# A nanobody against a Lactococcus DUF2513 protein

The surface this nanobody covers, on a DUF2513 domain-containing protein from Lactococcus, is mostly strands bearing aromatic, aliphatic and polar side chains, bordered by loops and charged helical residues.

Target sequence: MKLNEDCVRAVLLDVEEKYKFGDFLNLKDFEEGNSSMFSEEEIEYTIIRLEEAGFIIATIQWINGAPWHISVGSLTWQGHEFLDNVRDTKIWRETKEVASKAGSVSLSMLATIASSVITKSLGLN

Starting nanobody: QLQLVESGGGLVQAGGSMRLSCAASRNIEDDTVGWHRQAPGKQRELVAKIEDDYTKYADSVKGRFTISRDNTKNTVYLQMNSLKVEDTAVYYCAAGSPWSTDIYWGQGTQVTVSS

Predicted structure:
């Protein structure tokens, strides 16, 4: 199962938009949001990896090695930084173009590329 | 802590109907709640679950089984119609809070479908 960077960005956008103190998001919130074009299984996989990577706060309940329920809280600091770098459509497109030259890149490398693309766009070294 | 108690199981003829109930010791409105079943010599499998307005069913029971809940009674139901011999199993209620990784299980209720 591959990590889809477009699904990563969509999930982070949905979390930012929909999260409120004292509440939680479930799969329905993503299926009705920016993530609606992705399958339930792809959304689940993305959330699990983003929680593991420290981009979001989430609780996963497992039965027989499959997710029973996923509760999503907020973005972490790292989740916010990543999303802010890739929110702009032109920056995101350029980040993906750079990443495609390497074939396959990690989520950590996407964050580094996005930061570099923004730095370049501002004329900074 | 959450306690779950299943009831409503028993013997039923193929083609018949049965309703299972799962009574919870606290409000479960925000929980993911559902039913799993285990036939002899098989792994426990998902039958149906409900979370908020979302329901999900195993392919083998779609169109025949309906999960519902009554939050005023802290109770979840499984309406089973057009029962088949293959539906014979112990049925377990499961629930989990969105704030915890813990999943709570009932003791199970036997459903036996005779040909």
């Amino acid at each position: 199962m591959k990590l889809n960077e477009d699904c990563v960005r969509a999930v982070l956008l949905d979390v930012e938009e929909k999260y409120k103190f004292g509440d939680f998001l479930n799969l329905k919130d993503f299926e009705e949001g920016n993530s609606s074009m992705f399958s339930e299984e792809e959304i689940e996989y993305t959330i699990i990896r983003l929680e593991e990577a420290g981009f979001i706060i989430a609780t996963i309940q497992w039965i027989n090695g499959a997710p029973w329920h996923i509760s999503v809280g907020s973005l972490t600091w790292q989740g916010h930084e990543f999303l802010d770098n890739v929110r702009d459509t032109k920056i995101w497109r350029e980040t993906k173009e750079v990443a495609s030259k390497a074939g396959s890149v990690s989520l950590s490398m996407l964050a580094t590329i996005a930061s570099s693309v923004i730095t370049k766009s501002l004329g900074l070294n | 802590q959450l306690q779950l108690v299943e009831s409503g199981g028993g013997l039923v003829q193929a083609g018949g109907s049965m309703r299972l109930s799962c009574a919870a010791s606290r409000n479960i409105e925000d929980d993911t709640v559902g039913w799993h079943r285990q036939a002899p010599g098989k792994q426990r499998e998902l039958v149906a679950k409900i979370e908020d307005d979302y329901t999900k069913y195993a392919d083998s029971v779609k169109g025949r089984f309906t999960i519902s809940r009554d939050n005023t009674k802290n109770t979840v139901y499984l309406q089973m119609n057009s029962l088949k011999v293959e539906d014979t199993a112990v049925y377990y209620c499961a629930a989990g809070s969105p704030w915890s990784t813990d999943i709570y299980w009932g003791q199970g209720t036997q459903v036996t479908v005779s040909s």

Numbering runs sequentially along each chain. At the start, the nanobody's framework and all three CDR loops meet target Trp68, while CDR3 also reaches target Gln61 and Phe24. Every structure and change in binding here is a computed prediction, not a measurement. Each mutant is made from the best design so far.

## CDR1, CDR2 and the surroundings of target Trp68

Q: Would the Gly34Ala mutant bind more weakly than the starting design, or more strongly?

A: Probably neither; predicted binding is roughly equal. In CDR1, alanine rests against target Trp68, which glycine only grazes. Binder His36 trades its packing for a hydrogen bond to that tryptophan, perhaps offsetting the gain. Gly34 stays.

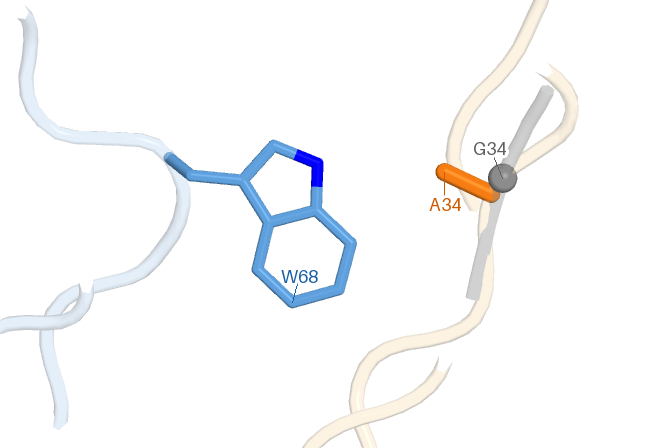
Gly34Ala beside target Trp68, with the old side chain gray, the new one orange and the target blue. Here and below, any dashes link polar atoms that lie close in one sampled model; some don't hold up in repeat predictions, and the text doesn't count them.

Q: Does Asp53Leu retain, exceed or fall short of the starting design's binding?

A: It is predicted to retain it. Neither side chain at this CDR2 position makes lasting contact with the target, so leucine apparently finds nothing to bury against. Asp53 stays.

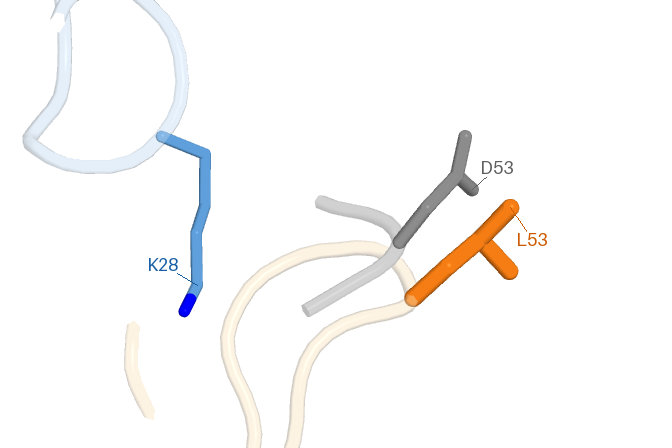
Asp53Leu, shown with target Lys28.

Q: Does Thr32Tyr weaken binding?

A: No, modelled binding looks unaffected. This CDR1 position still lies against target Trp68 and His69, but its hydrogen bond moves from His69 to target Gln61. CDR3 gains packing through Trp99 and loses backbone hydrogen bonds, plausibly an even trade. Thr32 stays.

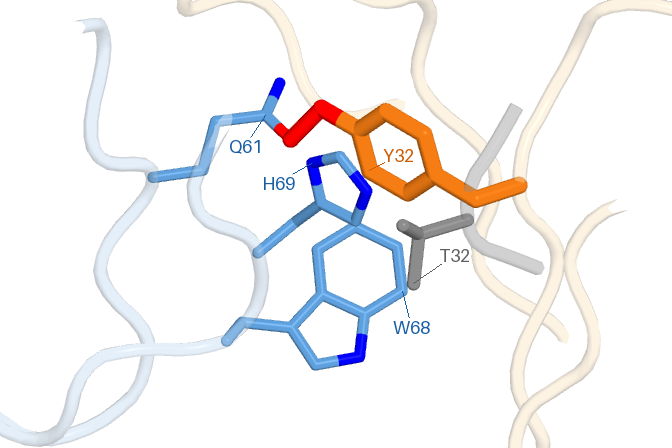
Thr32Tyr with target Gln61, Trp68 and His69.

Q: Is the Gly96Asn mutant worse at binding?

A: No, it is computed to be equivalent. In CDR3, asparagine hydrogen-bonds to target Trp68, which glycine merely brushes. Again binder Trp99 gains packing while its neighbours lose backbone hydrogen bonds. Gly96 stays.

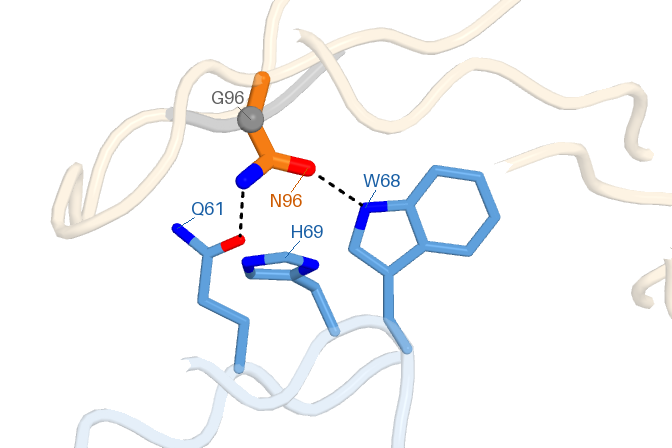
Gly96Asn with target Gln61, Trp68 and His69.

Q: Do Asp52Gly and Tyr54Arg together raise, lower or preserve binding?

A: They raise predicted binding, and both carry forward. In CDR2, Tyr54 offers a hydrogen bond to target Glu40; the long, positive arginine forms salt bridges with target Glu31 and Glu40 and leans on target Lys28. Position 52 has no steady contact either way. Charge pairing is a likely explanation, though this mutant cannot separate the two mutations.

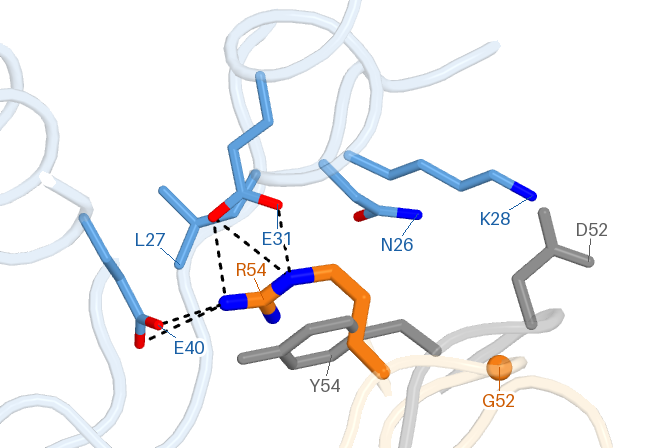
Tyr54Arg and Asp52Gly with target Asn26, Leu27, Lys28, Glu31 and Glu40.

## The target's aromatic rings and helical edge

Q: Relative to the best design so far, is Gly34Phe with Trp99Val a tighter or looser binder?

A: Far looser, by prediction, and both are dropped. No reliable bound structure emerges. Phenylalanine may crowd target Trp68, or valine may fail to replace Trp99 against target Phe24; we cannot assign the blame.

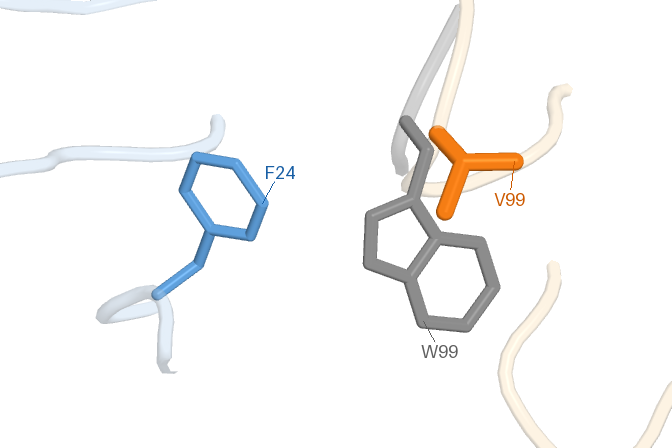
Trp99Val with target Phe24, the mutant laid onto the earlier design's pose.

Q: Would Gly34Thr with Gly96Ala bind more weakly or more strongly?

A: Much more weakly, the prediction says, so neither is kept. Both glycines skim target Trp68, and enlarging them may crowd it. The mutant's placement is too uncertain to show which matters.

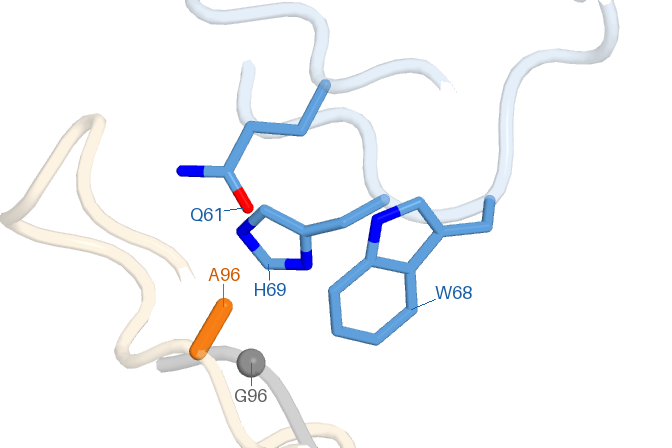
Gly96Ala with target Gln61, Trp68 and His69.

Q: Does Gly34Ser retain, exceed or fall short of the binding of the best design so far?

A: It retains it in the model. The small serine touches and hydrogen-bonds to target Trp68, but binder Thr32 and His36 each give up a contact with that residue. Glycine remains.

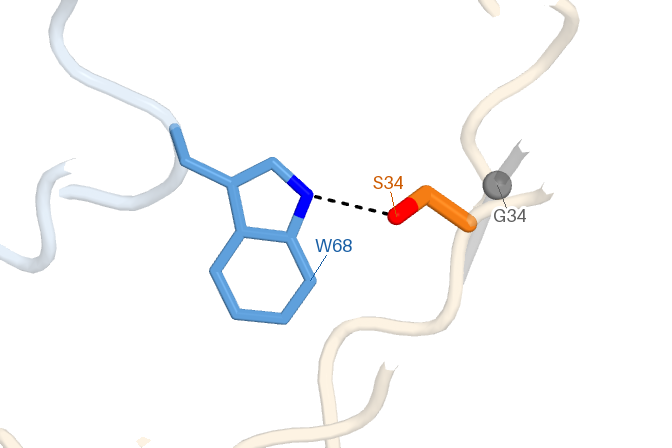
Gly34Ser beside target Trp68.

Q: Does Arg54Ala weaken binding?

A: Yes, predicted binding drops, so Arg54 stays. Short, neutral alanine loses the salt bridges to target Glu31 and Glu40 and the contact with target Lys28. This isolates position 54 and supports a contribution from arginine itself.

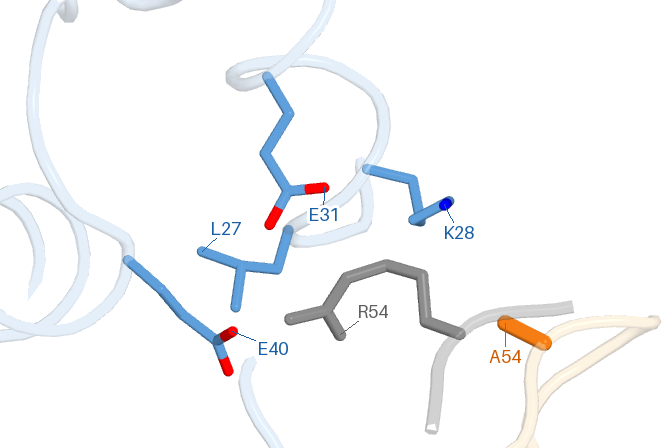
Arg54Ala with target Leu27, Lys28, Glu31 and Glu40.

Q: Is the Gly96Trp mutant worse at binding?

A: Yes, it is predicted to be far worse, and is discarded. No convincing complex forms in the model. Glycine sits close to target Gln61 and Trp68, in a space that accepted asparagine earlier but probably cannot hold an indole ring.

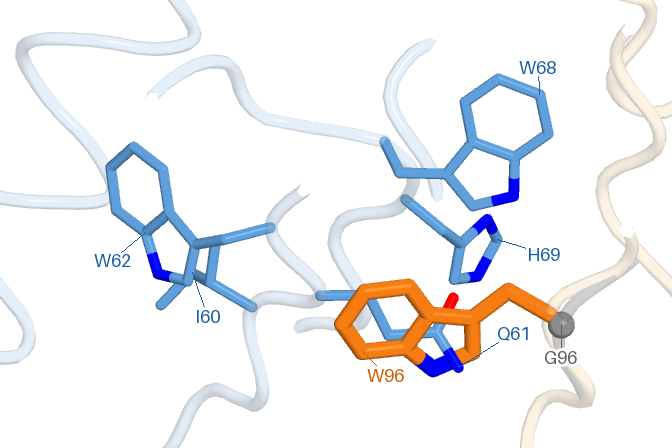
Gly96Trp laid onto the earlier design's pose, with target Ile60, Gln61, Trp62, Trp68 and His69.

Q: Does Gly34Leu raise, lower or preserve binding?

A: It lowers computed binding sharply, leaving no trustworthy pose, so Gly34 stays. Here a single mutation suffices. Since alanine and serine are tolerated, the gap beside target Trp68 seems to admit only small side chains.

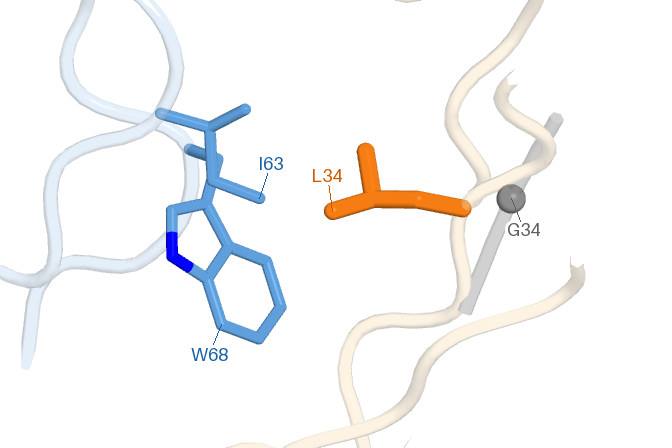
Gly34Leu with target Ile63 and Trp68.

## CDR3 and its neighbours along the target's strands

Q: Is the Ala94Val mutant a tighter or looser binder?

A: Much tighter, by prediction, and it becomes the best design so far. At the base of CDR3, alanine touches target Trp68, whereas valine also reaches target Ile63, probably filling hydrophobic space. Binder Trp99 gains contact with target Ile57, Ala58 and Thr59, although binder Pro98 loses its backbone hydrogen bond to target Ser71.

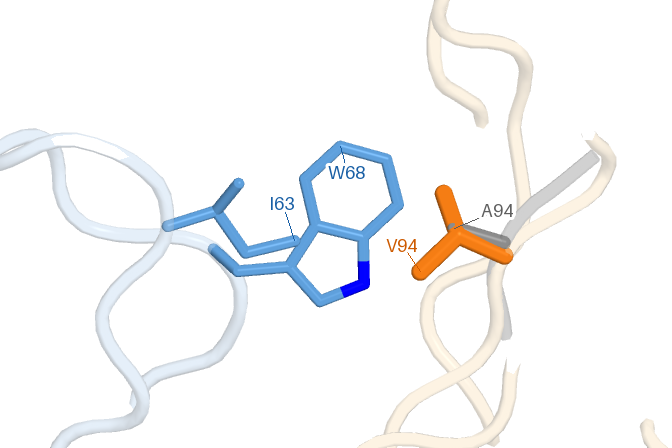
Ala94Val with target Ile63 and Trp68.

Q: Would Ser100Thr bind more weakly or more strongly?

A: More weakly, the model suggests, so Ser100 stays. Its backbone hydrogen bond to target Gln61 survives, but binder Pro98 leaves target Phe24 and binder Trp99 leaves target Ile57 and Ala58. Threonine's branching may alter the shape of CDR3.

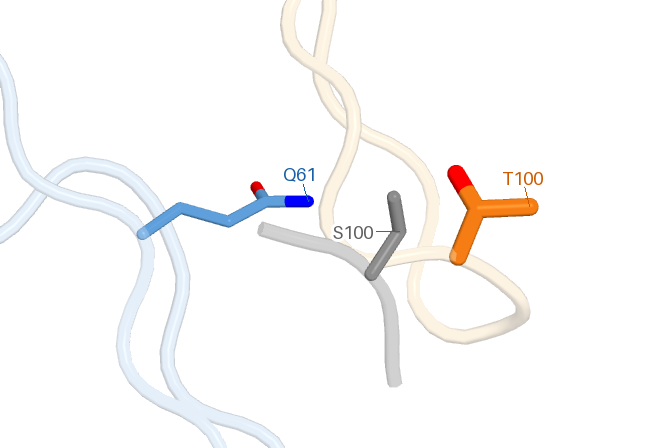
Ser100Thr beside target Gln61.

Q: Does Val33Ile retain, exceed or fall short of the binding of the best design so far?

A: It is expected to retain it. Both side chains at this CDR1 position scarcely reach target Trp68, and other contacts are unchanged. Val33 stays.

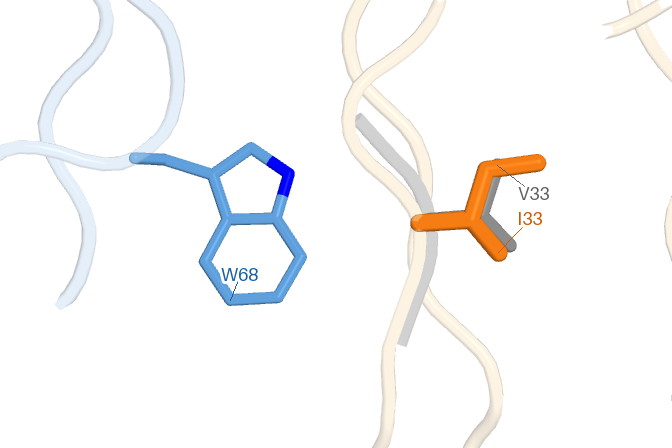
Val33Ile with target Trp68.

Q: Does Asp53Thr weaken binding?

A: No, predicted binding looks unaffected. Asp53 by now forms a salt bridge with target Lys28, which neutral threonine only brushes. That bridge seems to contribute little, perhaps because water competes for both charges. Asp53 remains.

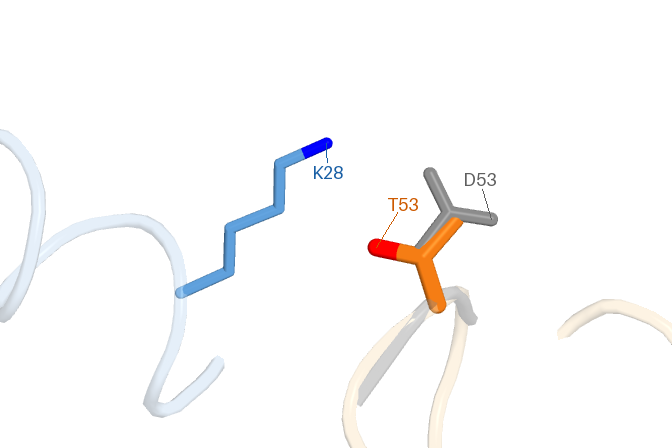
Asp53Thr with target Lys28.

Q: Is the Lys49Met mutant worse at binding?

A: No, it is equivalent in the model. Methionine keeps this CDR2 position against target Trp68 but cannot make lysine's hydrogen bonds to the backbone of target Pro67 and Trp68. Binder Arg54 also loses its bridge to target Glu31. Nonpolar packing may be the main job of Lys49, which stays.

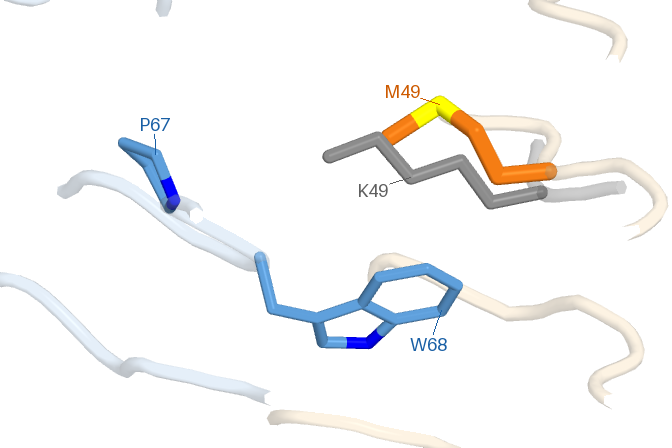
Lys49Met with target Pro67 and Trp68.

Q: Does Pro98Gln raise, lower or preserve binding?

A: It lowers predicted binding, so Pro98 stays. Glutamine keeps contact with target Phe24 and adds target His69, yet binder Trp99 comes away from target Ile57, Ala58 and Thr59. Proline's rigid ring may help position its neighbour.

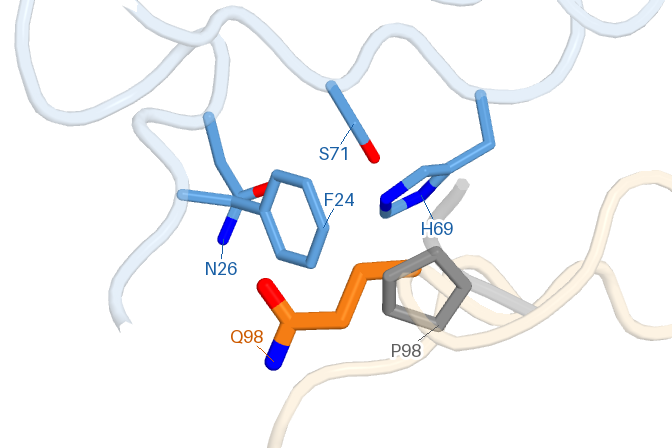
Pro98Gln with target Phe24, Asn26, His69 and Ser71.

Q: Is Thr32Ile with Asp53Ser a tighter or looser binder?

A: Far looser, as computed, and neither is kept. Isoleucine lacks the hydroxyl for Thr32's hydrogen bond to target His69, and serine lacks the charge to pair with target Lys28. Yet both positions tolerated other mutations, and without a dependable pose the contacts cannot explain so large a loss.

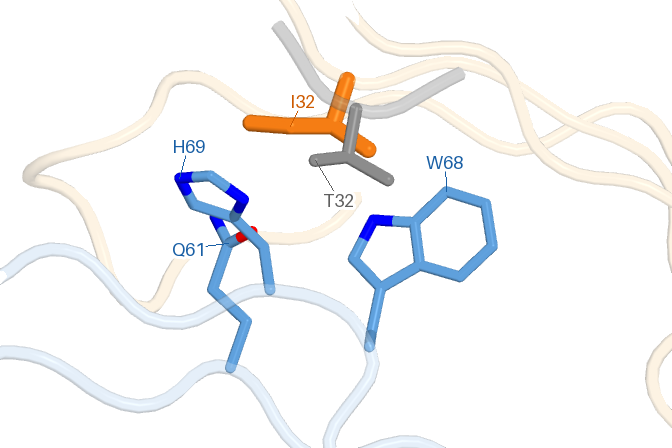
Thr32Ile with target Gln61, Trp68 and His69.

Q: Would Ser97Ala bind more weakly or more strongly?

A: More strongly, by prediction, and it is kept. Either residue at this CDR3 position makes a backbone hydrogen bond to target Gln61, so the hydroxyl appears dispensable. Binder Glu51 gains a hydrogen bond to target His69, but the contacts at position 97 do not explain the improvement.

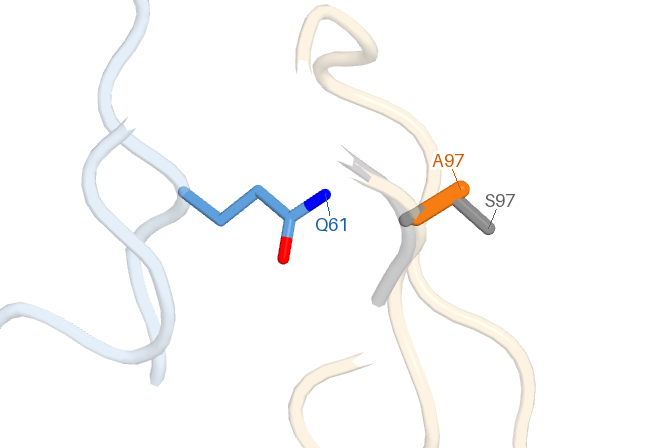
Ser97Ala beside target Gln61.

## The whole interface

The best design overall carries Asp52Gly, Tyr54Arg, Ala94Val and Ser97Ala. It is predicted to bind far better than the start, with a confidently modelled interface.

Final sequence: QLQLVESGGGLVQAGGSMRLSCAASRNIEDDTVGWHRQAPGKQRELVAKIEGDRTKYADSVKGRFTISRDNTKNTVYLQMNSLKVEDTAVYYCVAGAPWSTDIYWGQGTQVTVSS

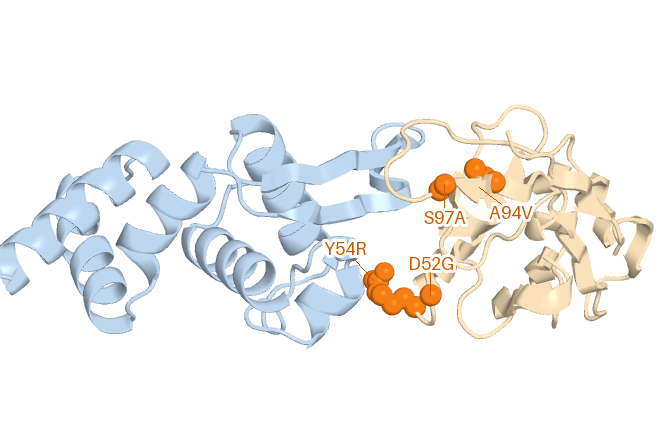
The final complex, with the target pale blue, the binder pale orange and side chains that differ from the start as orange spheres.

What does this target want? The predictions favor close nonpolar packing around its Trp68 and Ile63, with valine at binder position 94 alongside His36, Leu46, Ile103 and Trp105. At the target's acidic patch, Glu31 and Glu40, they favor a long, positive side chain, binder Arg54.

In CDR3, they favor Ala97 and Ser100 making backbone hydrogen bonds to target Gln61, with Pro98 against target Phe24 and the broad ring of Trp99 across the strands. Glutamine at 98 and threonine at 100 disturb that packing and are best avoided.

Binder positions 33, 49 and 53 tolerate the single mutations tried. The predictions argue against pairing Thr32Ile with Asp53Ser, against tryptophan at 96, and against going beyond glycine, alanine or serine at 34, where target Trp68 appears to leave little room.